User: What is the target?

Reply: It is a protein from Burkholderiales containing a TonB C-terminal domain, and the sequence may cover only part of it.

User: Here is the target: MKKLLLATAILVSSFSAFASEVAPAVDKQTCEKPVYPKSALMNEETGTVVLSVLIGPDGAVVDSKVEKSSGSKALDKATQKIYSSCKFKPGAKDGKPQQAWTKLEYVWSLS

And the starting nanobody: QVQLVESGGGLVQPGRSLRLSCAASGYSDDFYYMAWYRQAPGKQRELVASIFFNNRTRYADSVKGRFTISRDNGKNTVYLQMNSLKPEDTAVYYCNVNVNEYWGQGTQVTVSS

Modelled complex:
Amino acid sequence: MKKLLLATAILVSSFSAFASEVAPAVDKQTCEKPVYPKSALMNEETGTVVLSVLIGPDGAVVDSKVEKSSGSKALDKATQKIYSSCKFKPGAKDGKPQQAWTKLEYVWSLS
Amino acid sequence: QVQLVESGGGLVQPGRSLRLSCAASGYSDDFYYMAWYRQAPGKQRELVASIFFNNRTRYADSVKGRFTISRDNGKNTVYLQMNSLKPEDTAVYYCNVNVNEYWGQGTQVTVSS
């Protein structure tokens, strides 16, 4: 059972030995620049994409899936392409890197 | 590689006009969306006007009836005609192509008496 309350000991000391899971984290500065897909521009398509991205223990992107579609397949695919280009800090369990899912959101707007 | 070169900015008195131009150079014929944005000091960049490949246009409410966006497809140039200028139009104006793809370096427009 995960104990998020154990995180409250962060300020108390570095002496705490906790069982913990750390989710993968994106380094957004490493992602390629978003490019609005031409078909989506021509059709004035916009929307929010929510992805789940599977990050290996070495920080590599192993898989991704669209959790919430923007309503545009082009925008959904473009979002997957952006996040597949990013570097991630891998997830960890008890300080050891592990394969884990993380959720990411991207908003496509014309204004 | 596409480069955007803006021109036409300057200092003008309220009520006067300016015409901004943005010429696109390089190898591309994919100008599906061309736009002007502006950013005043301490404010976020905002859309002023946009023109799509089918010549549909959109305008910010603050400039409707005063500004006109147009394009010259033969020269890959987009224009912004700015009439009845007000001090609140003071900003750096940026040319934009295809939303996230290309930006110009900006041209200053200052409206002051």

Where is the site?

Reply: It spans target loop residues K33 to Y36, helical K38, L41 and M42, loop residue E44, and S109 to S111. Numbering is sequential along each chain, not an antibody scheme. All structures and effects come from comparing computed models, not from measurement.

User: Does Y32D make the nanobody a weaker binder?

Reply: Yes, it is predicted to be weaker. Neither the start nor this CDR1 variant docks convincingly, so contacts cannot say why.

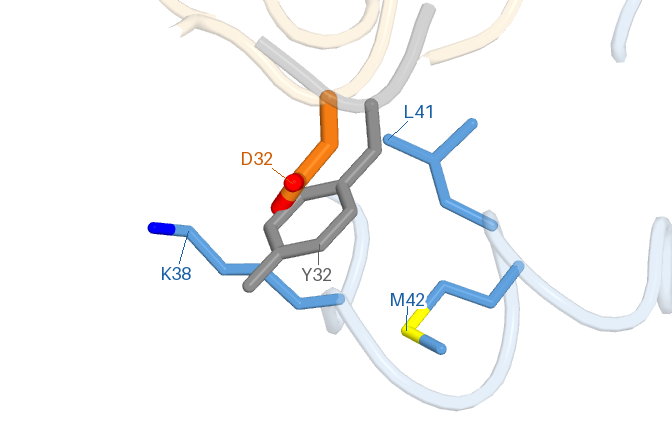
Y32D beside target K38, L41 and M42, with the old side chain gray, the new one orange and target residues blue. In every panel, a dashed line is a polar contact in that particular model; the text counts only contacts that most of the models share.

User: Is binding lower or higher after Y32N/R56V?

Reply: Lower, by prediction. These CDR1 and CDR2 mutations leave the placement uncertain, and their effects cannot be separated. The start remains the running best.

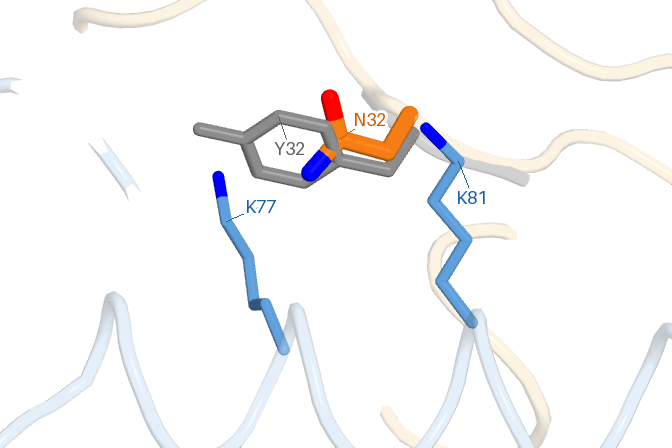
Y32N with target K77 and K81, the old binder laid onto the new pose.

User: After Y32I, does binding go down?

Reply: No, predicted binding goes up. The nanobody now has a credible pose, with I32 against target K38, L41 and M42. A compact, branched hydrocarbon probably suits this greasy helix face better than the polar residues tried. This becomes the running best.

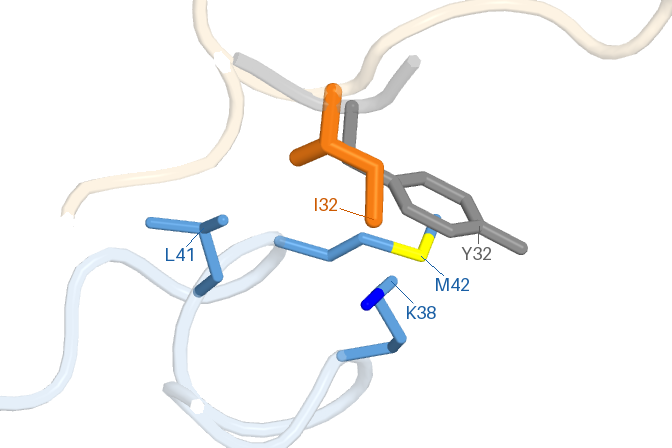
Y32I with target K38, L41 and M42.

User: Would it bind better or worse after N98L/N100F?

Reply: Far worse, the models suggest, and the pose becomes unreliable. In CDR3, N98 lay against target L41, while N100 touched P34 and hydrogen-bonded to the Y36 backbone. The hydrophobic replacements give up side-chain hydrogen bonding, though either could be responsible.

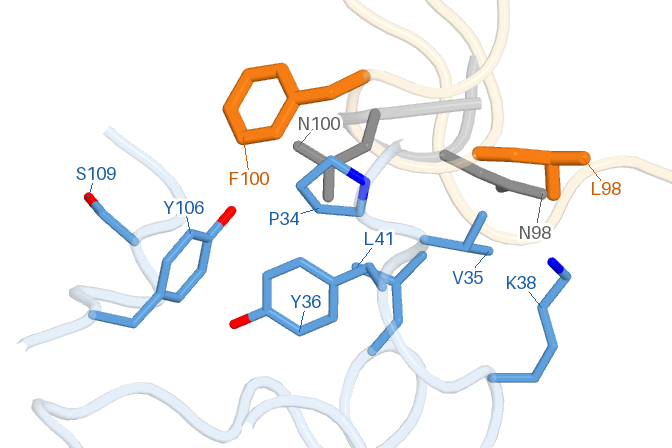
N98L/N100F laid onto the earlier pose, with target P34, V35, Y36, K38, L41, Y106 and S109.

User: Does F52N weaken binding?

Reply: Yes, sharply in the prediction, leaving no dependable pose. F52 in CDR2 rested against target E44 and L110, and a small polar amide probably cannot replace that nonpolar surface.

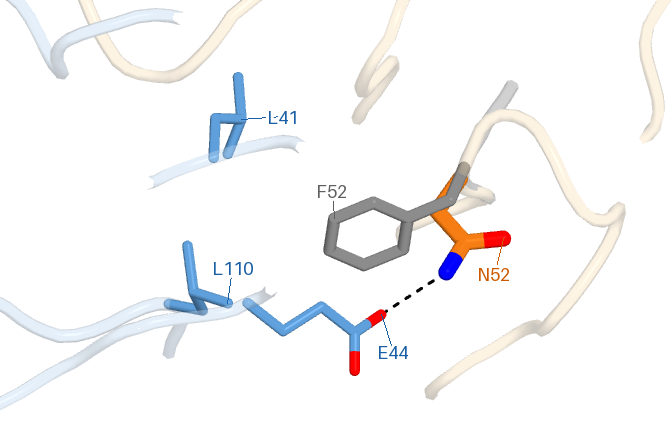
F52N with target L41, E44 and L110.

User: Is binding lower or higher with R56K/V99Q?

Reply: Predicted binding is much lower, and the docking turns uncertain. R56 formed a salt bridge with target E44, and V99 leaned on Y36. Lysine keeps the charge but changes its geometry, while glutamine makes a nonpolar contact polar. Either could hurt.

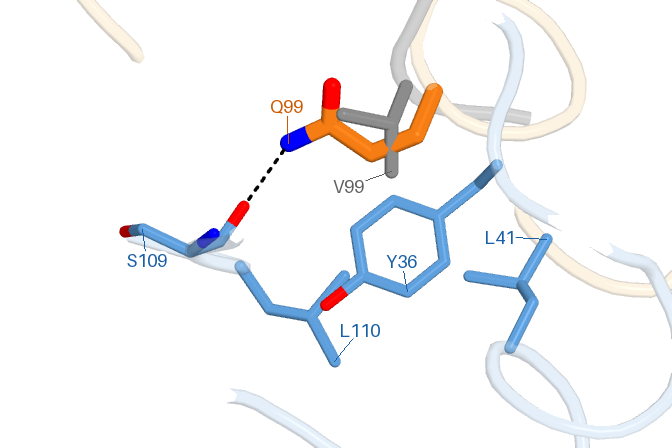
V99Q with target Y36, L41, S109 and L110.

User: Does binding drop after I32G/N100Y?

Reply: Yes, a steep drop is predicted, with no trustworthy pose. Glycine removes the side chain covering the target helix, and tyrosine puts a bulky ring where N100 bonded to target Y36.

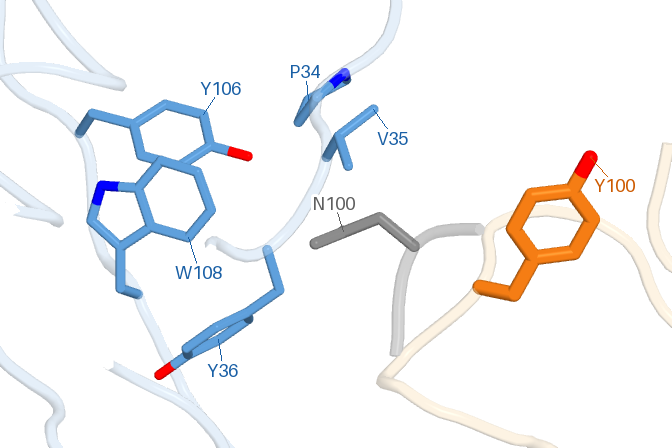
N100Y with target P34, V35, Y36, Y106 and W108.

User: Better or worse after F52L?

Reply: Neither; predicted binding is similar. L52 keeps target E44 but loses L110. Meanwhile, binder Y33 hydrogen-bonds to the L110 backbone, and binder E101 reaches K33 and V35. Nonpolar bulk may matter more here than aromaticity. The running best keeps F52.

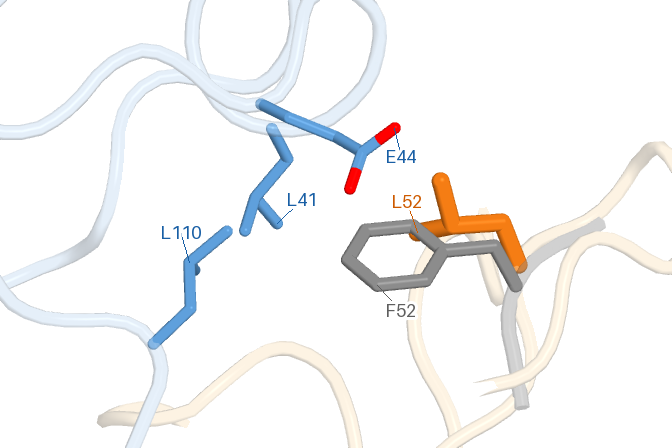
F52L with target L41, E44 and L110.

User: Does Y33R/E101Y make it a weaker binder?

Reply: No, it is predicted to be far stronger. Binder Y33 touched only target L41; R33 also reaches L110 and hydrogen-bonds to its backbone. In CDR3, position 101 trades a salt bridge with K38 for contact with V35, Y36 and K38 and a hydrogen bond to the Y36 backbone. Binder Y37, in the framework, also meets S111, and F52 meets L41. Broader coverage plausibly explains the gain, and both mutations join the running best.

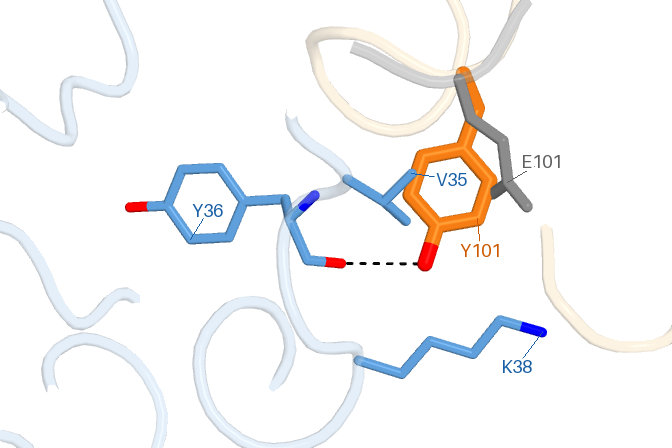
E101Y with target V35, Y36 and K38.

User: Is binding lower or higher after F52L/N98D?

Reply: Much lower in the models. L52 loses target L41, while D98 stays on L41 and pairs with K38. Binder Y37 and Y101 gain contacts, but D30 loses its K38 salt bridge, and V99 and N100 lose their links to Y36. That rearrangement may outweigh the gains.

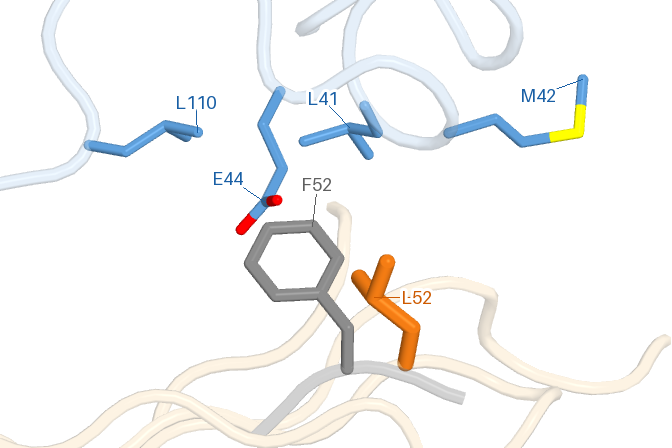
F52L with target L41, M42, E44 and L110.

User: After R33V, does binding go down?

Reply: Yes, it is expected to. Valine only grazes target L41 and gives up L110, including the hydrogen bond. Binder Y37 and F52 also lose their contacts with S111 and L41. This single mutation suggests that arginine's reach and polar tip matter.

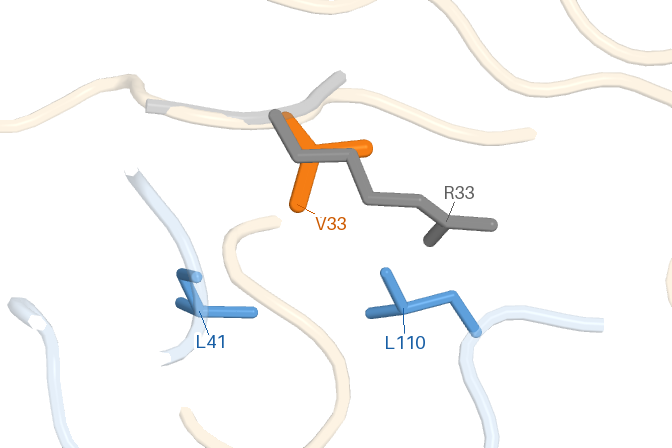
R33V with target L41 and L110.

User: Would it bind better or worse with D30F/R56Y?

Reply: Far worse, by prediction, with no reliable placement. D30 in CDR1 paired with target K38, and R56 with E44. Uncharged rings can form neither salt bridge, a likely reason.

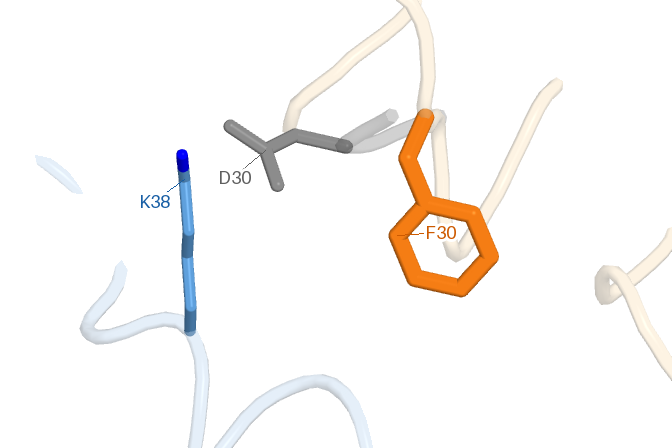
D30F laid onto the earlier pose, with target K38.

User: Does R58N/Y101E weaken binding?

Reply: Yes, the predicted loss is large. R58 in CDR2 formed a salt bridge with target E44, which N58 hardly reaches. E101 gives up V35, Y36 and K38 and only brushes K33. Binder D30 and N100 lose their polar links too, so both ends of the interface appear to loosen.

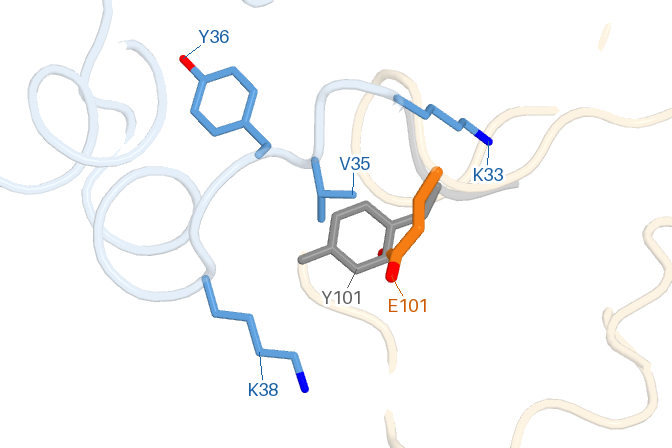
Y101E with target K33, V35, Y36 and K38.

User: Lower or higher after R33Y/Y101M?

Reply: Lower, the models say. Y33 keeps target L41 but loses L110, and M101 swaps the tyrosine's contacts for a hydrogen bond from its backbone to target K33. Binder Y37 also leaves S111, and N100 loses its Y36 bond. This fits a preference for R33 without isolating it.

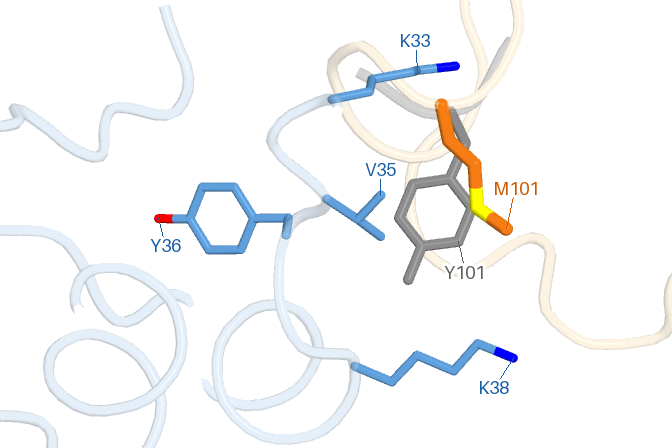
Y101M with target K33, V35, Y36 and K38.

User: Does binding fall with I32V/Y101K?

Reply: Yes, it is predicted to fall. V32 touches the same helix residues as isoleucine, with one carbon fewer. K101 keeps target V35 and bonds to K33 through its backbone, but loses Y36 and K38, while N100 loses its Y36 bond. A positive charge near target lysines may also be unfavorable.

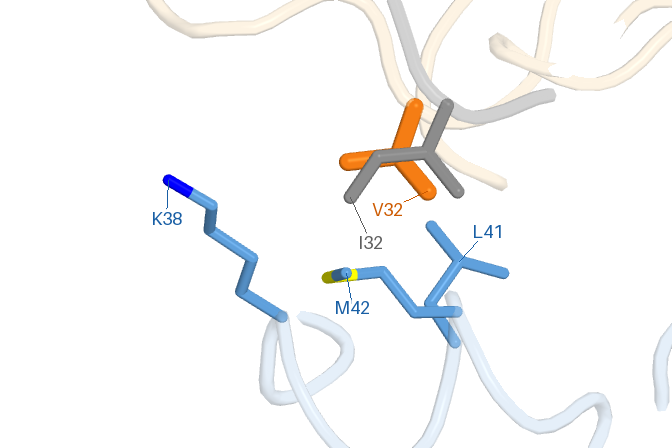
I32V with target K38, L41 and M42.

User: Better or worse after I32W/R58K?

Reply: Much worse in the prediction, and the pose becomes doubtful. Tryptophan may be too large for isoleucine's place on the target helix, and lysine may pair less well with target E44.

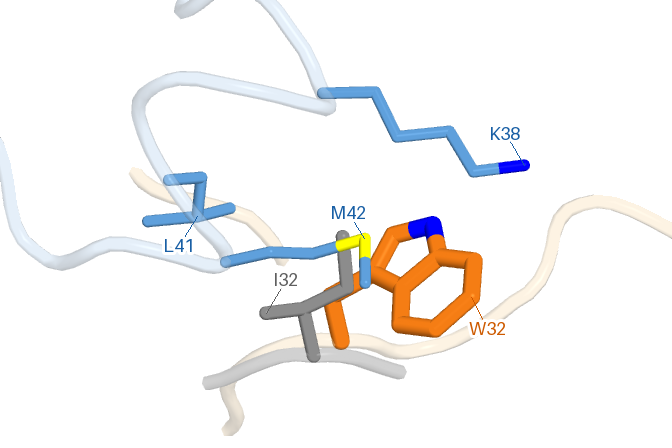
I32W with target K38, L41 and M42.

User: Does F52Y/Y101L make it weaker?

Reply: No, predicted binding is about unchanged. Y52 keeps target E44 but loses L41, and L101 exchanges the ring's contacts for a backbone bond to K33. New hydrogen bonds, from binder Y37 and R56 to the backbones of L110 and M42, may compensate. The running best stays as it is.

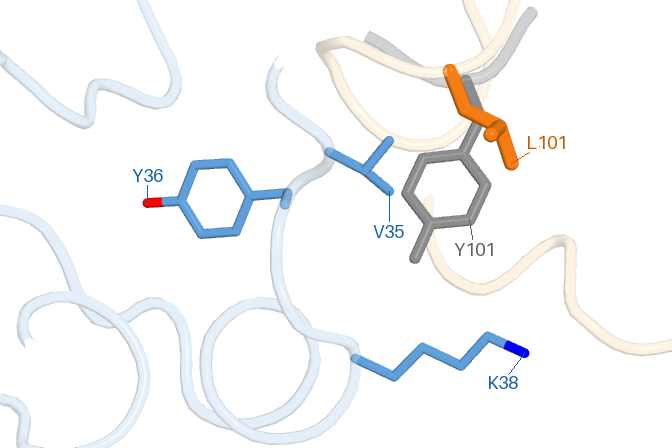
Y101L with target V35, Y36 and K38.

User: Is binding lower or higher after F53I/N98D?

Reply: Higher, by prediction. I53 in CDR2 still touches target M42, and D98 still touches L41. Binder N54 now meets M42, while R56 and Y37 hydrogen-bond to the M42 and L110 backbones. Lost are the D30 salt bridge, F52's contact with L41 and N100's bond to Y36. The smaller isoleucine may let CDR2 settle closer, but neither mutation is isolated, and N98D fared badly alongside F52L. Both enter the running best.

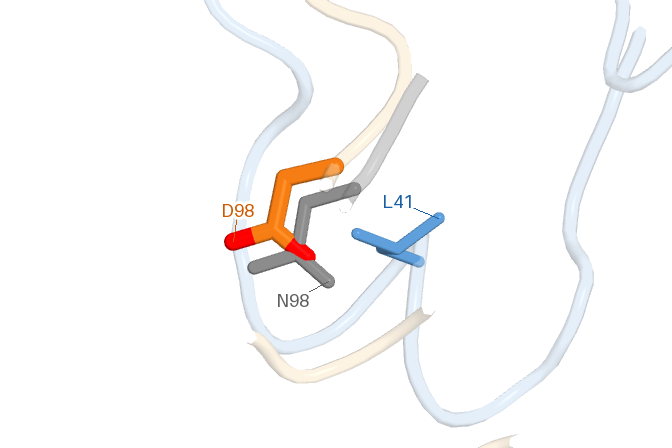
N98D with target L41.

User: After I32Y/Y101E, does binding go down?

Reply: Yes, predicted binding drops a long way. Y32 keeps target K38 and M42 but loses L41. Binder Y101 lies against target K33 in the running best, and E101 keeps that contact and adds a salt bridge. The new charge pair apparently cannot offset the lost L41 contact or the missing ring.

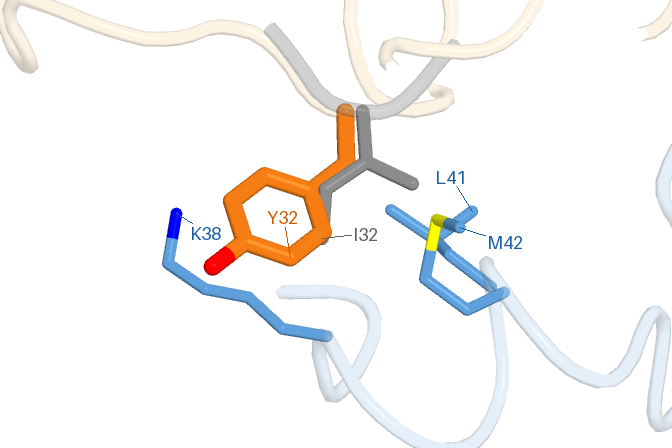
I32Y with target K38, L41 and M42.

User: Which design is best overall?

Reply: The one carrying Y32I/Y33R/F53I/N98D/E101Y. It has a confidently modelled interface and is predicted to bind far better than the start.

Its sequence is: QVQLVESGGGLVQPGRSLRLSCAASGYSDDFIRMAWYRQAPGKQRELVASIFINNRTRYADSVKGRFTISRDNGKNTVYLQMNSLKPEDTAVYYCNVDVNYYWGQGTQVTVSS

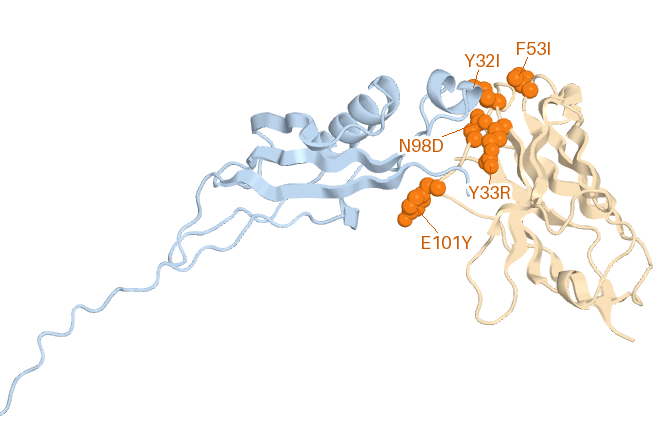
The final complex, target pale blue and binder pale orange, with side chains that differ from the start as orange spheres.

User: What does this target want from a binder?

Reply: The predictions favor a compact hydrophobic residue, I32, against the target's K38, L41 and M42 helix, and a long hydrogen-bond donor, R33, reaching the L110 backbone. Those have support from single mutations, as does a sizeable, largely nonpolar residue at binder position 52.

The remaining preferences rest on combined mutations and modelled contacts. Binder R56 and R58 pair with target E44, D29 pairs with K38, and I53 and N54 cover M42. In CDR3, D98 meets L41, V99 meets Y36 and Y101 meets K33, though leucine at 101 is tolerated alongside Y52. Framework Y37 and L47 hold the target's end at S111.

The models disfavor polar, very small or aromatic residues at binder position 32, valine at 33 and asparagine at 52. Less certainly, they disfavor rings at 100, charges at 101 and replacing either arginine that faces E44, even with lysine.